The target is the lipoprotein LpqN, from Mycobacteriaceae.

Target sequence: MPGSPTLTVGVPEGFSEATSHGEGVRLTGPAGMTAEITLTPTSRDARDDFERYSDDRVKKYPINSVSVLPGDLCGYSGQKLMGMVAEQPGKATDYADRIVHLWTNSGDFLAVVRLEAPGETPGFDEARSAMLADFGVTMPG

Starting minibinder sequence: MPKYKKYRFRVEGKKDGEVVFTKRVTRVVEADASIDGIIERIRADAEALAEEQDADELILTVLVPGEPYTIIIIRLEQ

This is the structural model for those sequences.
């Protein structure tokens, strides 16, 4: 998109195969882990975007958790999210997200790096640490 | 009478009176089941986050259907 920022995200070991679609890129990792990187235009402020994002993450699952930690990046508001969701006991999905609200002269964007894995997947903690790490942002112009 | 109950838990971790992290948990359990194990796990997880974020206080709220709120305040060692 002309006038939009560019994200540079480090890919954790074992993740590969970038599939571009829509406003994002999807990666496949070992043991059923998946990641997705998106950059989406938004007209909402950071607080509103973050509240909606965390609610949407968990609202359709009867079993869930979300932890919300500070995640500001390069002076932009941001959050780190982590937790789990499940339709029933024993079939959980673990997740983590880094979400950052970017403002530019031509509009605002929500940058999201998300990771998901089946519950108790080996290597998830390491992948989570990598995916929640700071990533690069290059502004247009 | 429903066979299951939905419980909600909220945690605020504070440092010098300011919130530095939050946690929300939703569980569905059999209506007559004890939730003490769930509370212990949430507290342990919250204490780990508090150590990471240098929080000095945790406020845990247990929202139980048809019962008054339960609020647990935990002051952490400096």
């Amino acid at each position: 998109m002309p006038g939009s920022p560019t994200l540079t995200v480090g890919v954790p070991e074992g993740f590969s195969e970038a599939t571009s679609h829509g406003e994002g890129v999807r990666l496949t990792g070992p043991a059923g882990m998946t990641a997705e990187i998106t950059l989406t235009p938004t007209s909402r402020d950071a607080r509103d975007d973050f509240e909606r994002y965390s609610d949407d993450r968990v609202k359709k699952y009867p079993i869930n958790s979300v932890s919300v930690l500070p995640g500001d990046l390069c002076g932009y508001s941001g959050q780190k999210l982590m937790g789990m969701v499940a339709e029933q006991p024993g079939k959980a999905t673990d997740y983590a997200d880094r979400i950052v609200h970017l403002w530019t002269n031509s509009g605002d964007f929500l940058a999201v790096v998300r990771l998901e894995a089946p519950g108790e997947t080996p290597g998830f903690d390491e992948a989570r640490s990598a995916m929640l790490a700071d990533f690069g942002v290059t502004m247009p112009g | 009478m429903p066979k299951y109950k939905k419980y909600r838990f909220r945690v605020e971790g504070k440092k010098d009176g300011e919130v530095v992290f939050t946690k929300r948990v939703t569980r569905v359990v059999e209506a007559d089941a004890s939730i003490d194990g769930i509370i212990e796990r949430i507290r342990a997880d919250a204490e780990a986050l508090a150590e990471e974020q240098d929080a000095d206080e945790l406020i845990l709220t247990v929202l139980v259907p048809g019962e008054p709120y339960t609020i647990i305040i935990i002051r952490l060692e400096q």

The structures and effects on binding described here are a prediction model's presumably reasonable guesses, and none was measured.

## Trial 1

We began with K to H at position 23, in the binder's second strand, and predicted affinity held about level. K23 had hydrogen-bonded to the target's S67 and rested against it. Histidine kept the bond without the packing, which suggests that the packing mattered little. The starting design remained the incumbent, our best so far.

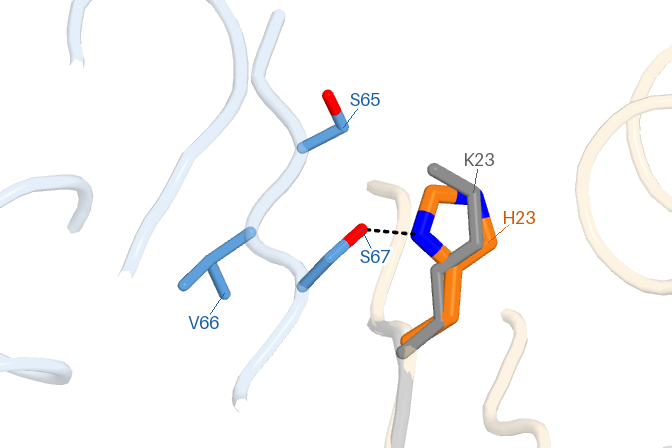
K to H at binder position 23 near target S65, V66 and S67, with the old side chain gray, the new one orange and the target's residues blue. The close-ups each come from a single predicted structure, whose polar contacts are dashed; some don't hold up in repeat predictions, and the text doesn't count them.

## Trial 2

Next came F to R at position 21 and T to N at position 22, both in the second strand, with Q to H at position 53 in the first helix. The variant came out behind in the prediction and was dropped.

In the incumbent, F21 grazed the target's V68 and L69, T22 paired backbones with V68, and Q53 leaned on L69. A charged arginine might suit these nonpolar neighbors poorly, but the variant could not be placed reliably, and no single edit could be blamed.

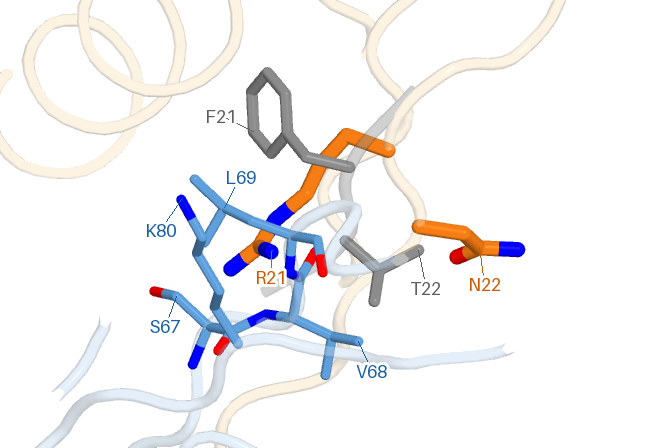
T to N at position 22 and F to R at position 21, laid onto the incumbent's pose near target S67, V68, L69 and K80.

## Trial 3

With R to Q at position 24, predicted affinity decreased. From the second strand, R24 had made a salt bridge with the target's D55 and a hydrogen bond to S54, while lying against V66 and pairing with its backbone. Glutamine is shorter and uncharged, so losing the salt bridge was a plausible cause, although the new pose was uncertain. Arginine stayed.

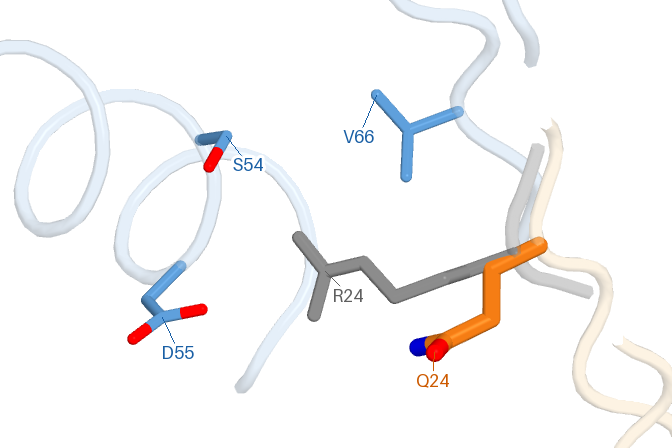
R to Q at position 24, with target S54, D55 and V66.

## Trial 4

Changing V to Q at position 28 left the prediction roughly where it was. V28, further along the same strand, had sat against the target's P62, a natural nonpolar pairing. The glutamine variant had no dependable pose, so the tie was weak evidence that a polar residue fits here. The incumbent stood.

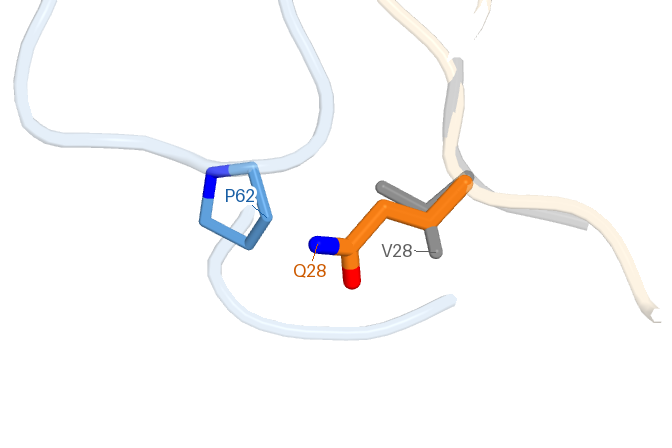
V to Q at position 28, beside target P62.

## Trial 5

The edit was T to G at position 26, and the modelled interface improved. This second-strand threonine had paired backbones with the target's N64 and also hydrogen-bonded to it. Glycine kept the pairing and bonded to N64 through its own backbone, so no side chain was needed. Perhaps removing the branched group let the strands settle together more easily. This became the incumbent.

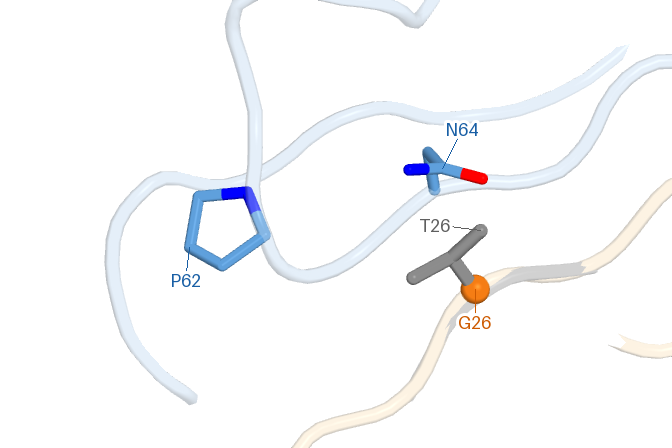
T to G at position 26, with target P62 and N64.

## Trial 6

K to E at position 3 made no real difference to predicted affinity. Neither residue in this binder loop had a lasting contact with the target, which probably explains why reversing the charge did so little. The edit was not kept.

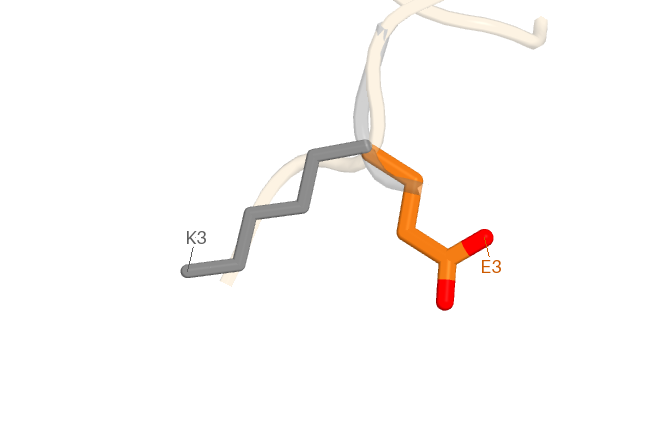
K to E at position 3, with no target residue close enough to draw.

## Trial 7

This trial combined V to F at position 20, G to H at position 26 and L to H at position 49. It came out far behind in the prediction and was discarded.

On the second strand, V20 had brushed the target's P70 and G26 had bonded to N64, while L49 in the first helix lay against the target's L69. The rings may have crowded the strand or spoiled the leucine pairing. Without a trustworthy pose, their effects could not be separated.

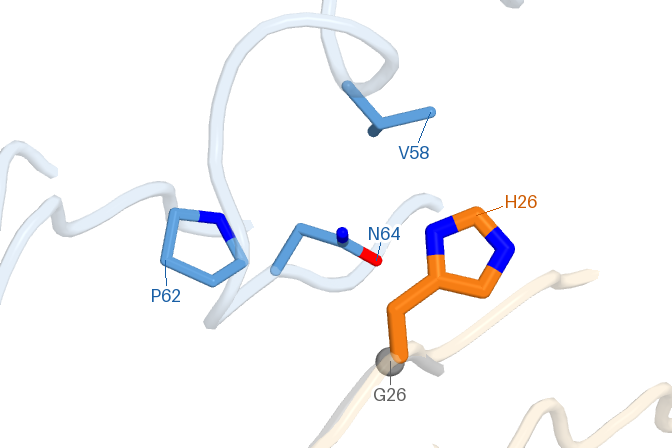
G to H at position 26, laid onto the incumbent's pose near target V58, P62 and N64.

## Trial 8

After V to N at position 25, predicted affinity decreased sharply. V25 had nestled against the target's S65, and the variant could not be positioned with confidence. Asparagine is polar and favors strands much less than valine does, so it may have unsettled the binding strand itself. Valine was retained.

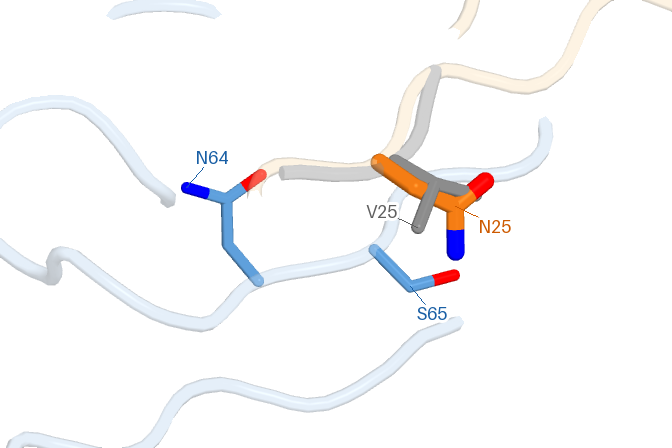
V to N at position 25, with target N64 and S65.

## Trial 9

Here the edits were F to K at position 21, T to L at position 22 and L to Y at position 49. The modelled interface deteriorated badly, and none was kept.

The binder's F21 and L49 both lay against the target's L69 in the incumbent, and T22 paired with the backbone of V68. A charge and a bulkier ring may have disrupted that nonpolar cluster, though the pose was too uncertain to tell and no edit was isolated.

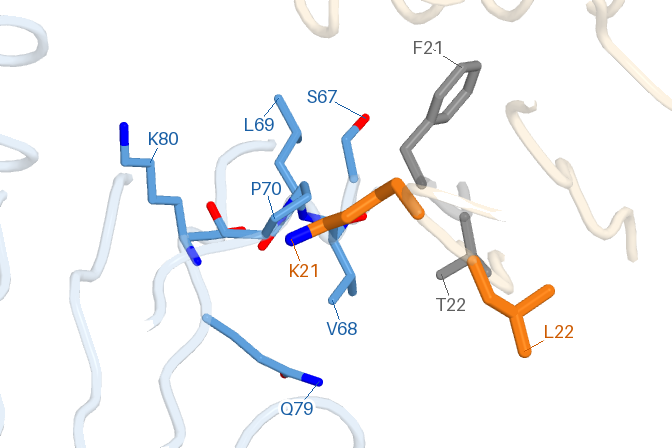
T to L at position 22 and F to K at position 21, laid onto the incumbent's pose near target S67, V68, L69, P70, Q79 and K80.

## Trial 10

R to I at position 24 brought a large decrease in predicted affinity and left the pose unresolved. Isoleucine might still cover the target's V66, but it cannot replace arginine's bonds to S54 and D55. Since glutamine had also fallen behind, the site seemed to want both reach and positive charge. R24 stayed.

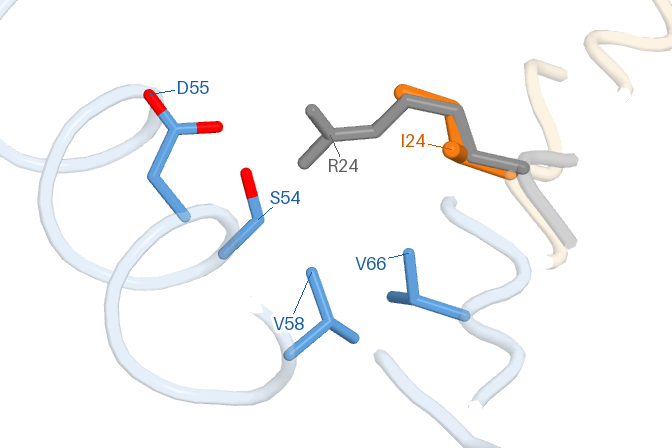
R to I at position 24, laid onto the incumbent's pose near target S54, D55, V58 and V66.

## Trial 11

We then had E to K at position 47 in the binder's first helix, plus D to E at position 54 and Y to D at position 69 in its loops. Predicted affinity increased. None of these positions held a steady contact with the target before or after, so the contacts did not explain the gain. All three edits entered the incumbent, with the credit undivided.

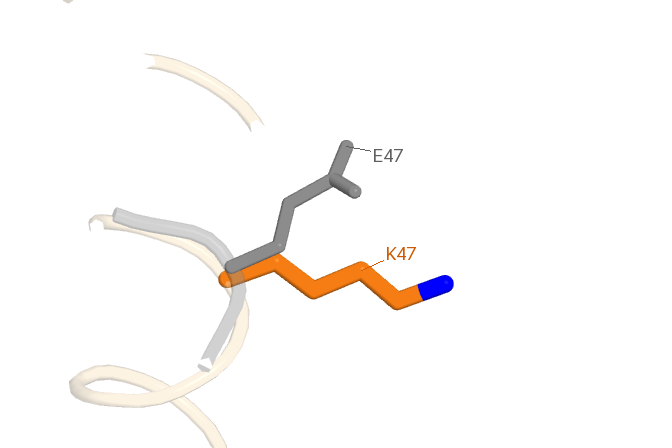
E to K at position 47, with no target residue close enough to draw.

## Trial 12

F to Y at position 21, R to L at position 24 and V to T at position 28 together came out far behind in the prediction. The original strand residues had met the target at L69, at S54, D55 and V66, and at P62, respectively. The variant had no reliable placement. Earlier results made losing R24 the leading suspect, but the added hydroxyls could also have contributed. The incumbent stood.

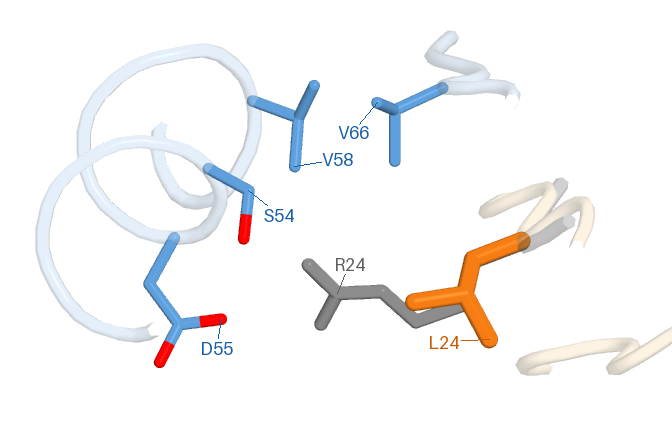
R to L at position 24, with target S54, D55, V58 and V66.

## Trial 13

K to H at position 23 returned on the updated incumbent, and predicted affinity was essentially unchanged. As before, histidine preserved the hydrogen bond to the target's S67 and gave up the packing. Lysine remained.

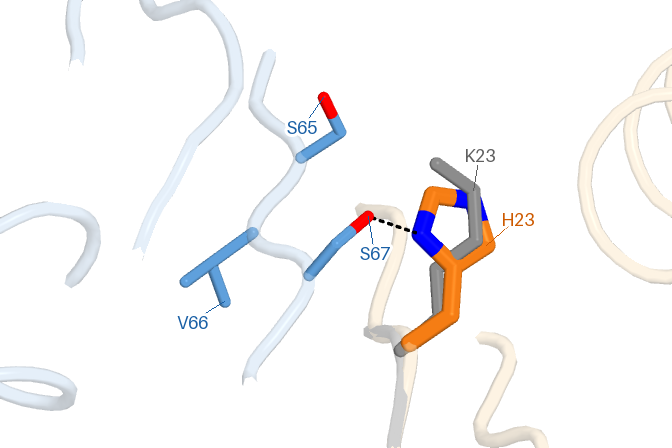
K to H at position 23, with target S65, V66 and S67.

## Trial 14

With V to Q at position 20, V to A at position 25 and G to T at position 26, the modelled interface deteriorated. Binder position 20 still only skimmed the target's P70. A25 settled against S65, which V25 had only grazed in this incumbent, and T26 added a hydrogen bond to N64.

Meanwhile, the binder's R24 lost its bond to the target's S54. Local gains may therefore have come at a neighbor's expense. The result agreed with the earlier preference for glycine, without isolating it, and the variant was dropped.

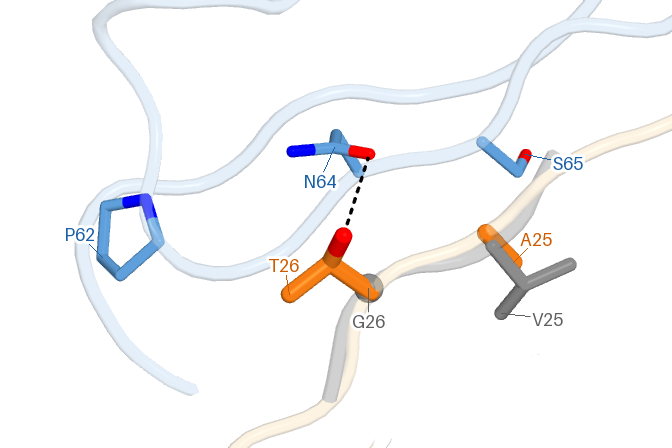
G to T at position 26 and V to A at position 25, with target P62, N64 and S65.

## Trial 15

The next edits were K to R at position 23, G to S at position 26 and R to S at position 27. Predicted affinity decreased. R23 reproduced lysine's contacts with the target's S67. S26 kept the backbone pairing with N64 but traded glycine's other bond to it for one to the backbone of P62.

The binder's R27 had lain along the target's I63 and bonded to the backbone of N64, whereas the short serine only brushed P62. That lost reach was a plausible cause, though position 26 could have shared the blame. Nothing was carried forward.

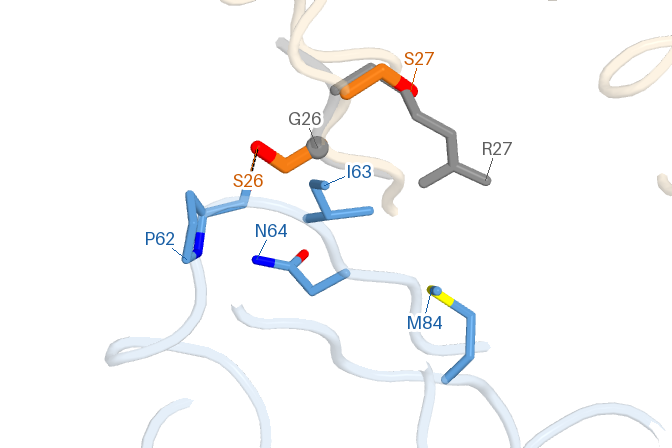
G to S at position 26 and R to S at position 27, with target P62, I63, N64 and M84.

## Trial 16

I to T at position 73 came out ahead in the prediction and joined the incumbent. In the binder's fourth strand, neither residue made persistent contact with the target. Any benefit was presumably indirect, and the contacts offered no explanation.

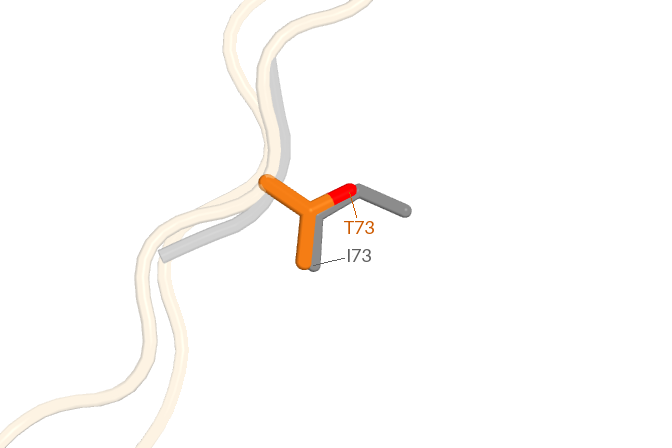
I to T at position 73, with no target residue close enough to draw.

## Trial 17

For R to P at position 75, the prediction hardly moved. Proline often disrupts strands, but this fourth-strand site had no stable target contact with either residue and apparently tolerated it. The edit was not adopted.

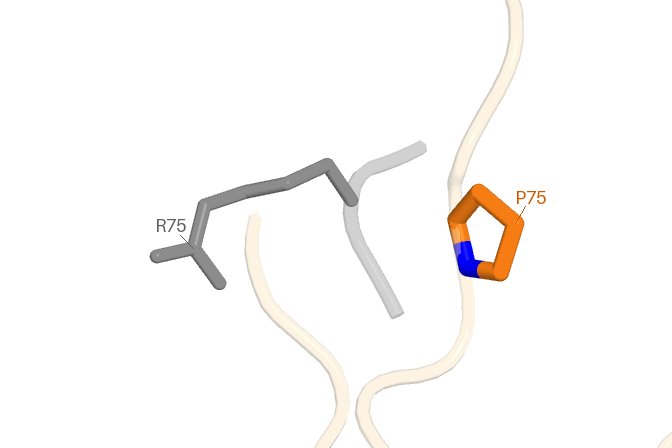
R to P at position 75, with no target residue close enough to draw.

## Trial 18

K to H at position 23 was joined by V to I at position 62 and I to V at position 71. The variant drew level in the prediction. H23 again bonded to the target's S67, while the conservative swaps in the binder's third and fourth strands made no steady target contact. The incumbent stayed.

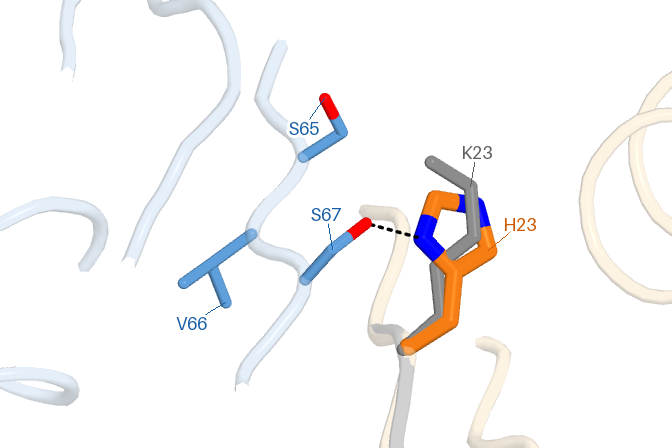
K to H at position 23, with target S65, V66 and S67.

## What the target wants

The best design came from trial 16. It carried G26, K47, E54, D69 and T73, had a confidently modelled interface, and came out far ahead of the start in the prediction.

Final sequence: MPKYKKYRFRVEGKKDGEVVFTKRVGRVVEADASIDGIIERIRADAKALAEEQEADELILTVLVPGEPDTIITIRLEQ

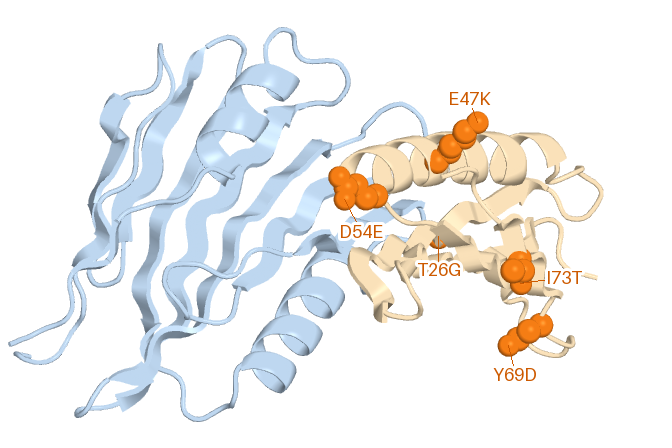
The final complex, with the target pale blue, the binder pale orange and side chains that differ from the start as orange spheres.

The predictions favored a binder strand running alongside the target's, with the backbones of binder T22, R24 and G26 paired to target V68, V66 and N64. The clearest side-chain preference was arginine at position 24, reaching the target's S54 and D55. Glycine was favored at position 26, and position 23 accepted lysine or histidine as a hydrogen-bonding partner for the target's S67.

On less direct evidence, the predictions favored keeping the long R27 against the target's I63 and N64, and F21, L49 and Q53 around the target's L69. V28 covered the target's P62, though a preference for valine there remained uncertain. They argued against an uncharged residue at binder position 24, asparagine at position 25 and, more tentatively, added bulk at position 26. Some predicted gains also came from positions with no steady target contact, for reasons the interface did not reveal.